A minibinder for a DUF2378 family protein

The starting design is a 67-residue minibinder of three helices that rests its middle helix against the target, a DUF2378 family protein from Chloroflexota. Nothing here is measured; all structures and outcomes are predictions.

Target sequence: MPIAYTSFEPNVEVIGQNLLSFIQNVNAEHIEPVLRKYGLAVIEPEKWYPLQQWLDVLSDLAIQSGGMFDLVAIGAAISQTALMPPEVEKMPFEQFLFLVNDVYQMQHRNGKAGEVKVEKIADQHMKIVVRVPYPDDLEYGTTYGFAHRFLPKGTKILVEYDPSLKRRDQGGESTTIHVTWE

Starting design: MLISREKAVKIVKRYLAKKADEIETEEDKKEVRERAILALIIMAGMYNPDDKEELNDLYEELMSYEF

Predicted structure:
């Protein structure tokens, strides 16, 4: 069943900076018509927008033809192009992952936007349980991009959805992602 | 930098207010502040393609701010 991405609560807002982080990683000529369709032709980084308005854009992009908007690739690009000061760049990957929920909460206001719960399962094995209204593949892509960025060059990285659980795009209540590396 | 210093402080203050019930000790307070500042800097860096030095400056300003 195709999913229309729906905010958990009707009044939740997202900061424009979040929208722009996505948009800067997509071909402008391809996304601009969709942005206009949903009233987002002009986005100010410090302004708050209805989360549902942004989710409507993401829903439209996910349906659009031919894989023009590869959400995994876009998510990875967001993670790869982010600027980070030395205090962040020096973090162990595991420590960085525990900040992801804090970042997510700062990007939203006026209600429950969801959560990203991180758990260390074992050395070199992190589990991420995502309960957010955003597309699964976007969360998958950003997770992969951060792992690739923080872990040493040459590390063999595996990111996978938990095969034993139904994820949110399949009608589940949450999405579980495993990151393992060697 | 596309998020002003004034807005960054406001966002961190709002986050810290939400975490107030989780703070029991002075060490908890310090840790929550540092997490909040790092989280804001990570957020800001996700849309700031041209100026890593500006992020460093914002980080230092926030670390010295009296919240």
């Amino acid at each position: 069943m195709p999913i229309a991405y729906t905010s958990f609560e009707p009044n939740v807002e997202v900061i424009g900076q979040n929208l722009l982080s996505f948009i800067q990683n997509v071909n402008a000529e391809h996304i601009e018509p969709v942005l206009r369709k949903y009233g987002l032709a002009v986005i100010e980084p410090e302004k708050w927008y209805p989360l549902q308005q942004w989710l409507d854009v993401l829903s439209d992009l996910a349906i659009q033809s031919g894989g023009m908007f590869d959400l995994v690739a876009i998510g990875a690009a967001i993670s790869q192009t982010a600027l980070m000061p030395p205090e962040v760049e020096k973090m162990p990957f595991e420590q960085f992952l525990f900040l992801v929920n804090d970042v997510y909460q700062m990007q939203h206001r006026n209600g429950k936007a969801g959560e990203v719960k991180v758990e260390k399962i074992a050395d070199q094995h992190m589990k991420i349980v995502v309960r957010v209204p955003y597309p699964d593949d976007l969360e998958y892509g950003t997770t992969y991009g951060f792992a690739h960025r923080f872990l040493p060059k040459g590390t063999k990285i595996l990111v996978e959805y938990d095969p034993s659980l139904k994820r949110r795009d399949q009608g589940g209540e949450s999405t579980t992602i495993h990151v393992t590396w060697e | 930098m596309l998020i002003s210093r004034e807005k960054a402080v406001k966002i961190v203050k709002r986050y810290l207010a939400k975490k107030a019930d989780e703070i029991e000790t002075e060490e908890d307070k310090k840790e929550v502040r540092e997490r909040a500042i790092l989280a804001l800097i990570i957020m800001a860096g996700m849309y700031n393609p041209d100026d890593k030095e500006e992020l460093n400056d914002l980080y230092e300003e926030l670390m010295s701010y009296e919240f």

Along helix 2, binder residues L38, A39, I42 and M43 meet a largely nonpolar surface that includes target V88, M91, F96, L99, V103 and M106. Binder Y15 and R35 make polar contacts with target D102. The binder's N-terminus lies beside target P45 and E46, while helix 3 follows the target from L83 to E89. Each round alters the parent, the best design so far.

Round 1. The changes are K7F/Y47L. Binder K7, in helix 1, touches target E46, and Y47, at the end of helix 2, covers target Q17, L20, S21 and Q24. Versus the parent, the variant is probably the stronger binder. F7 reaches target I15 as well as E46, while L47 retains Q17 and L20. The added nonpolar contact at I15 may help, but the two effects cannot be separated. Both changes are carried forward.

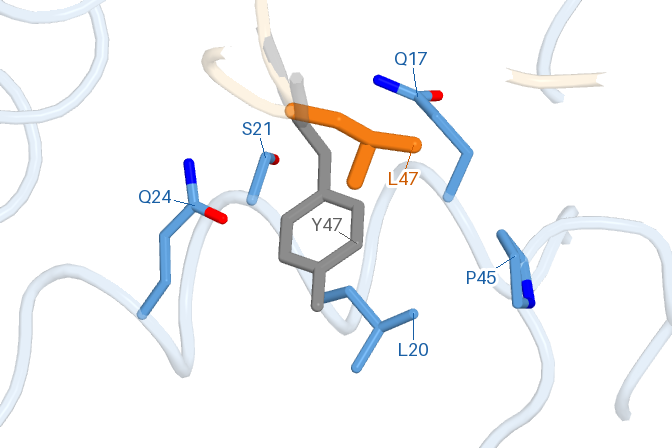
Y47L beside target Q17, L20, S21 and Q24, with the old side chain gray, the new one orange and target residues blue. In every panel, a dashed line is a polar contact in that particular model; the text goes by what most predictions agree on, which may be fewer bonds.

Round 2. Y15L/L55V alters Y15, which hydrogen-bonds to target D102 and touches M106, and L55, which rests on target L83 and P85. Against the parent, the pair likely ties on binding and is not kept. Both smaller side chains hold the same neighbours. A new salt bridge from binder K19 to target D102 may offset the lost hydrogen bond.

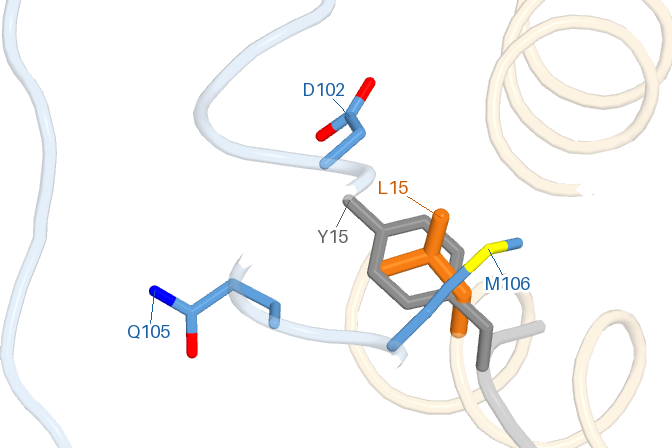
Y15L with target D102, Q105 and M106.

Round 3. G45D/M46Q replaces two helix 2 residues whose backbones hydrogen-bond to target L83 and Q24, respectively. According to the prediction, the variant binds far worse than the parent, which stays. D45 touches L83 without the backbone bond, and Q46 only grazes the target. Binder K52 and L55 also lose L83, so a side chain at position 45 may hold the chains apart.

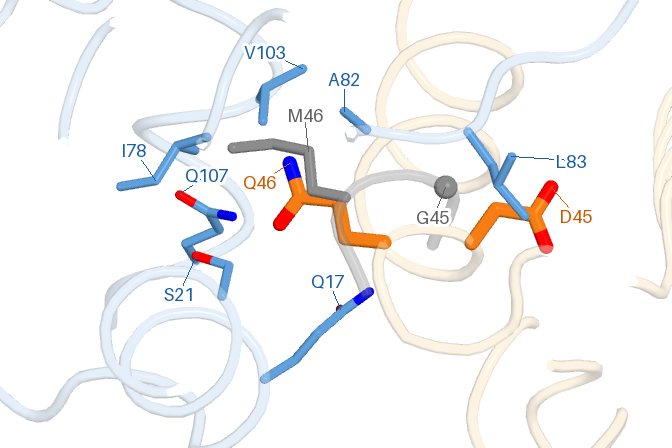
G45D/M46Q with target Q17, S21, A82, L83 and Q107.

Round 4. In A39S/L47V, the original alanine sits against target D102, V103 and M106, and the leucine against target Q17 and L20. Applied to the parent, the pair is predicted to disfavor binding strongly, and it is dropped. S39 keeps the same neighbours, but V47 loses L20, and binder M46 loses its bond to target Q24. Either a hydroxyl in a mostly nonpolar site or the shorter, β-branched valine could be responsible.

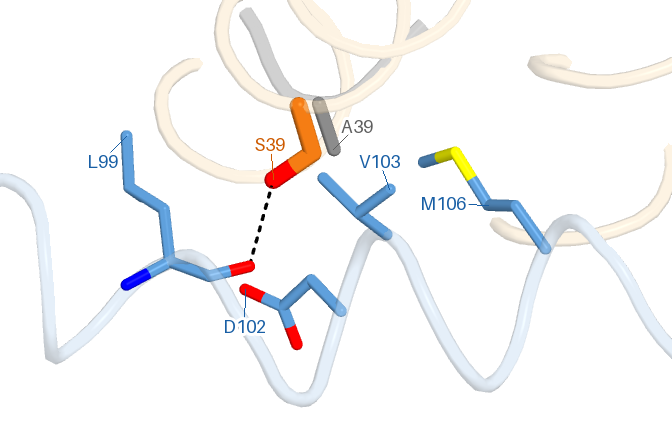
A39S with target L99, D102, V103 and M106.

Round 5. R14E/Y15E puts two acids on helix 1. R14 lies on target W48 and hydrogen-bonds to the M106 backbone, while Y15 bonds to target D102. With these changes, predicted binding stays about level, and the parent remains. Neither glutamate makes a lasting contact with the target, which suggests that the original interactions bring little net benefit.

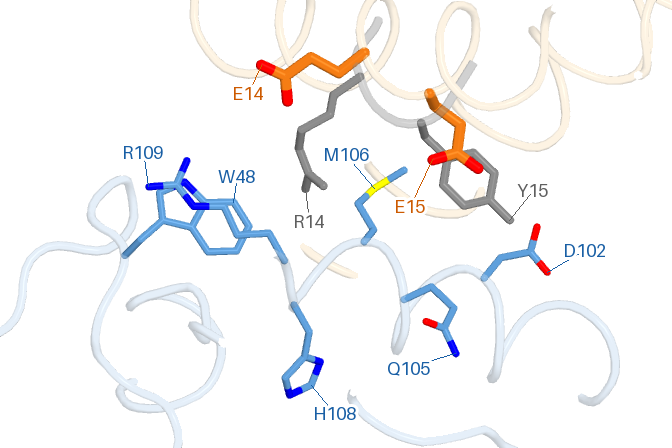
R14E/Y15E with target W48, D102, M106 and R109.

Round 6. I42E/L47P replaces I42, nestled among target V88, F96, L99 and V103, and L47, next to target Q17 and L20. Versus the parent, the variant is probably a far weaker binder and is set aside. It cannot be placed reliably on the target. Burying a carboxylate is generally costly and proline can distort a helix, so either change might suffice.

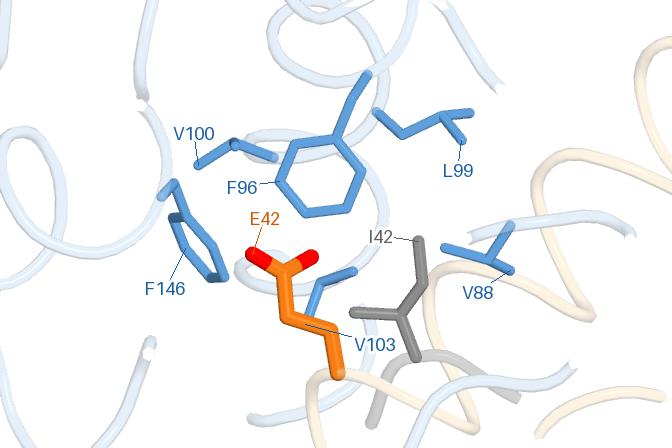
I42E laid onto the parent's pose, with target V88, F96, L99 and V103.

Round 7. The changes are R35K/L38F. R35 forms a salt bridge with target D102 and a hydrogen bond to the F98 backbone, and L38 touches target M91 and L99. Against the parent, the pair likely ties on binding and is not adopted. K35 preserves the salt bridge without the F98 bond, while F38 adds target E87 and V88. Gain and loss may cancel, or both may be small.

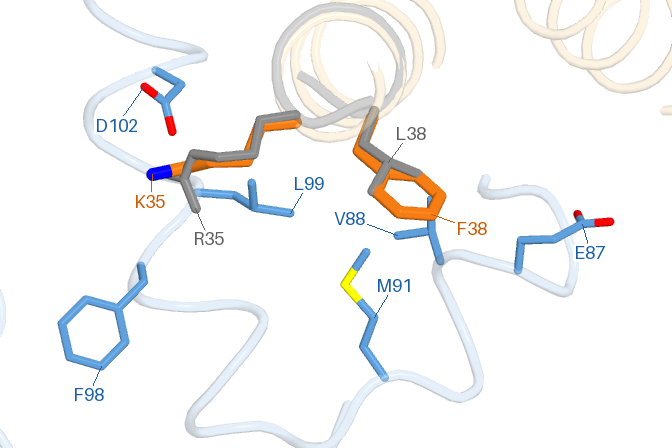
R35K/L38F with target E87, V88, M91, F98, L99 and D102.

Round 8. R14Q/A39I alters the arginine beside target W48 and M106 and the alanine facing target D102, V103 and M106. According to the prediction, the variant binds far worse than the parent and is discarded. No dependable binding arrangement emerges. Since round 5 tolerates the loss of R14, crowding by isoleucine at position 39 is the likelier cause, though it is not tested alone.

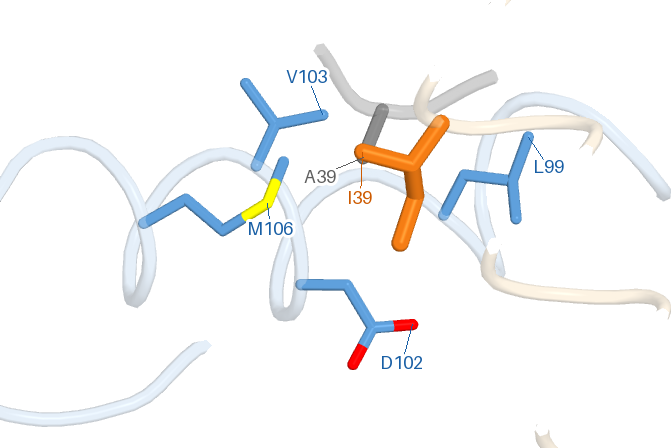
A39I with target L99, D102, V103 and M106.

Round 9. M1V/I3Y concerns the binder's N-terminal loop, where M1 touches target P45 and I3 brushes E46. Applied to the parent, the pair is predicted to be roughly binding-neutral, so it is not retained. V1 keeps P45, and Y3 spreads over target Q17, P45 and E46. Extra contact from a potentially mobile terminus may be worth little.

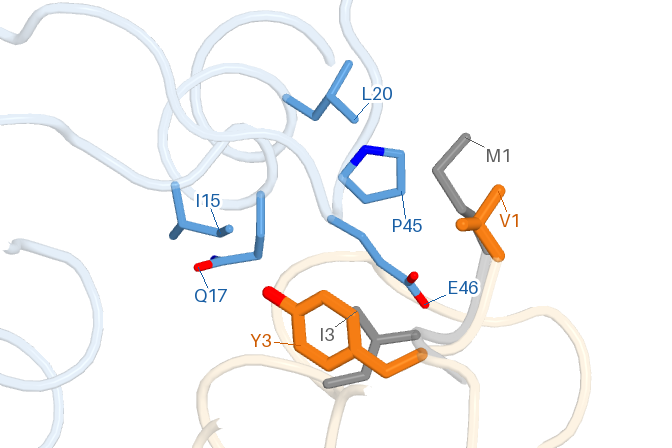
M1V/I3Y with target Q17, P45 and E46.

Round 10. I3R/G45F replaces I3, in glancing contact with target E46, and G45, bonded backbone to backbone with target L83. With these changes, predicted binding drops sharply, and the parent stands. R3 remains marginal, while F45 lies on target L83 and P85 but loses the hydrogen bond. As in round 3, a side chain here seems to obstruct the close approach that glycine allows.

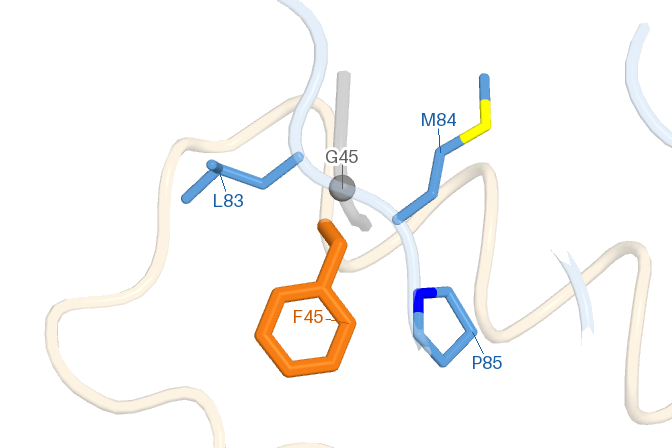
G45F with target L83, M84 and P85.

Round 11. S4E/N48S alters two loop residues: S4 hydrogen-bonds to target E46 through both backbone and side chain, and N48 skims target Q24, T81 and L83. Versus the parent, the variant is probably an equally good binder and is not taken up. E4 keeps only the backbone bond, while S48 gains a bond to the T81 backbone. One polar contact may compensate for the other.

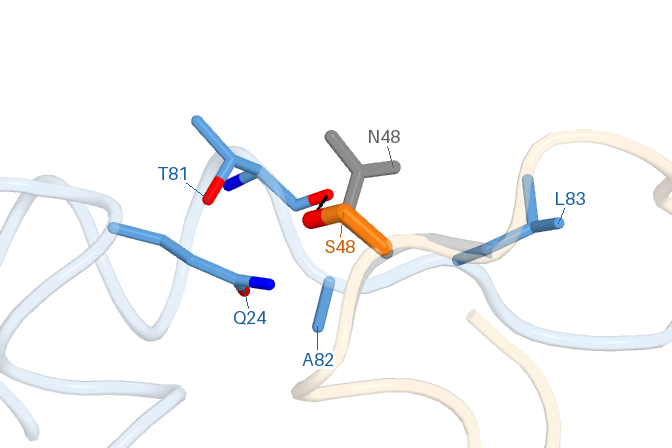
N48S with target Q24, T81, A82 and L83.

Round 12. In L40F/N56K, the leucine of helix 2 touches target M106, and the asparagine of helix 3 hardly reaches target P85 and P86. Against the parent, the pair likely ties on binding, leaving the parent in place. F40 still meets M106, and K56 forms a salt bridge with target E87. Competition from water may limit the value of that bridge.

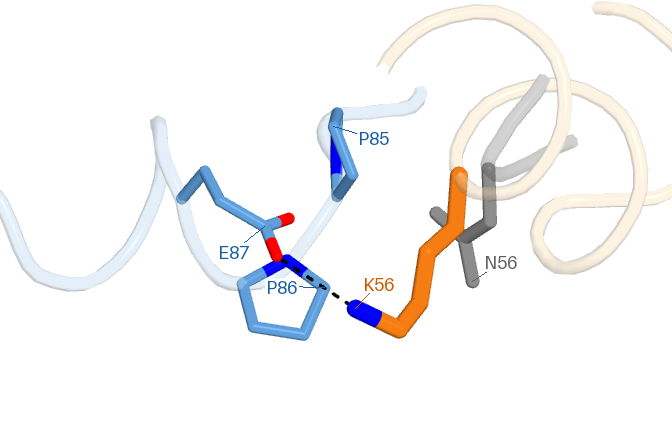
N56K with target P85, P86 and E87.

Round 13. I3H/F7K alters I3, at the fringe of target E46, and restores lysine where F7 touches target I15 and E46. According to the prediction, the variant binds worse than the parent and is not kept. H3 hydrogen-bonds to E46 and K7 forms a salt bridge with it, but the I15 contact and the side-chain bond from binder S4 disappear. Together with round 1, this suggests that covering I15 matters more than pairing charges, although neither round isolates position 7.

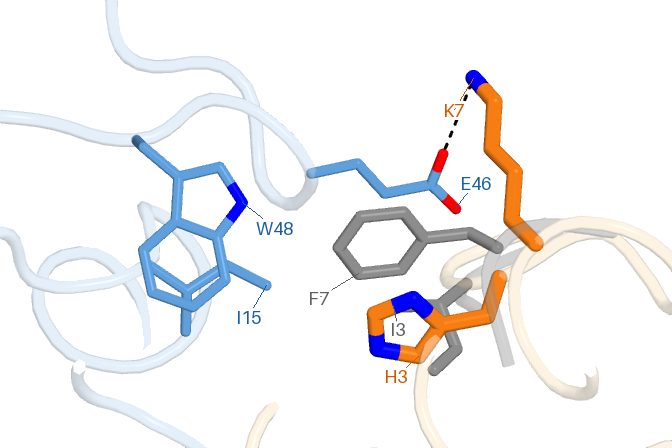
I3H/F7K with target I15, E46 and W48.

Round 14. The changes are M43I/L55Y. M43, in helix 2, touches target Q17, M106 and Q107, and L55, in helix 3, touches target L83 and P85. Applied to the parent, the pair is predicted to favor binding. I43 keeps its neighbours and its backbone bond to Q17 while adding target V103. Y55 adds target M84 and a hydrogen bond to the L83 backbone. A closer fit at either site could explain the gain, and both changes are carried forward.

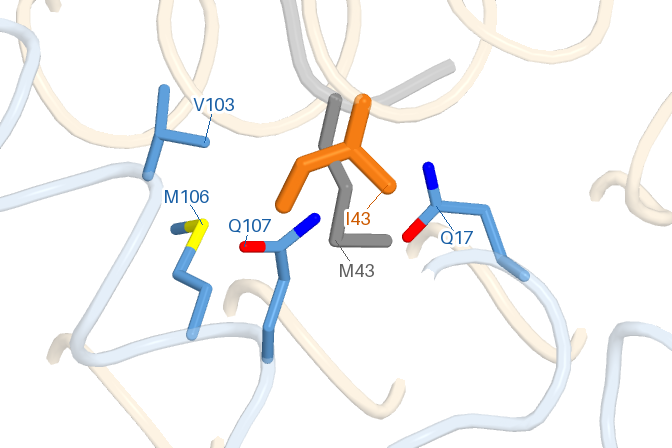
M43I with target Q17, V103, M106 and Q107.

Round 15. L38V/I43F replaces L38, against target M91 and L99, and I43, among target Q17, V103, M106 and Q107. With these changes, predicted binding falls far below that of the parent, which is retained. V38 loses M91, and F43 trades V103 and M106 for target I15. The binder shifts, and its G45 loses the bond to target L83. The rigid ring may be too bulky for a site that accepts methionine and isoleucine, though the valine may contribute.

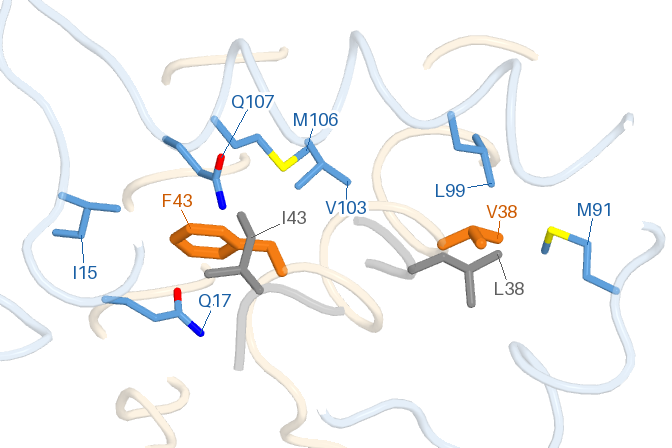
L38V/I43F with target I15, Q17, M91, L99, V103 and M106.

Round 16. I3L/Y55G alters I3, now resting on target E46, and Y55, which covers target L83, M84 and P85. Versus the parent, the variant is probably the weaker binder and is dropped. L3 moves to target Q17 and P45, while G55 scarcely reaches P85 and makes no bond to L83. Lost packing, perhaps with a helix loosened by glycine, is a plausible cause.

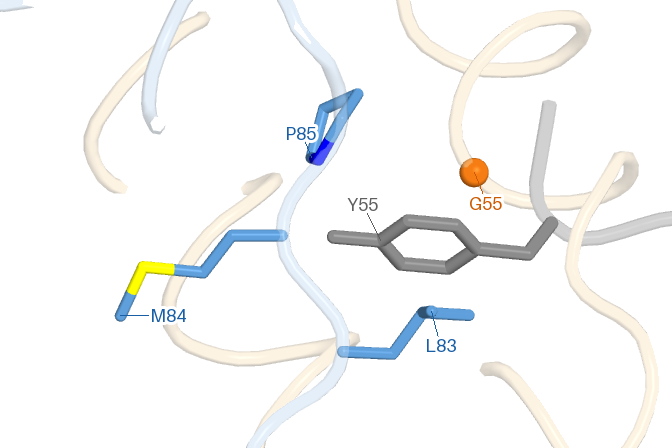
Y55G with target L83, M84 and P85.

The best design is that of round 14, K7F/M43I/Y47L/L55Y. It is predicted to bind far better than the starting design, and its interface is modelled with confidence.

Final design: MLISREFAVKIVKRYLAKKADEIETEEDKKEVRERAILALIIIAGMLNPDDKEEYNDLYEELMSYEF

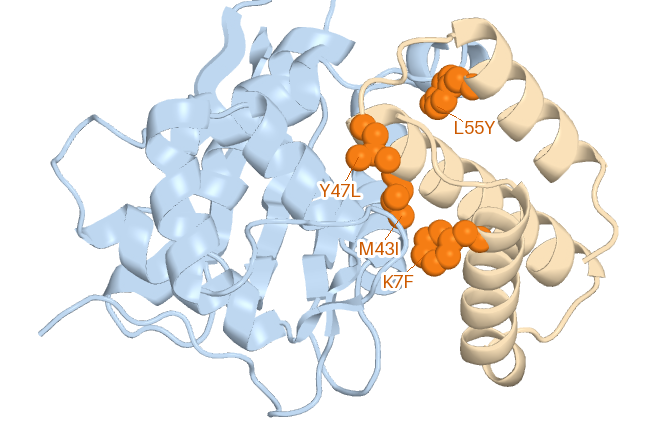
The final complex, with the target pale blue, the binder pale orange and side chains that differ from the start as orange spheres.

For this target, the predictions favor a closely fitted helix 2, with the caution that every change is tested in a pair. That means a small alanine at binder position 39, a nonpolar residue at 42 facing target V88, F96 and V103, an aliphatic residue such as isoleucine at 43, glycine at 45 to meet the target L83 backbone, and leucine at 47 reaching target L20. On the flanks, they favor phenylalanine at 7 against target I15 and tyrosine at 55 along the target's L83 to P85 loop.

The binder's N-terminal loop and positions 14, 15, 48 and 56 appear more permissive, and added polar contacts there bring no evident gain. The predictions argue against polarity or bulk at 39, charge at 42, an aromatic ring at 43, replacing G45, valine or proline at 47, and removing the side chain at 55.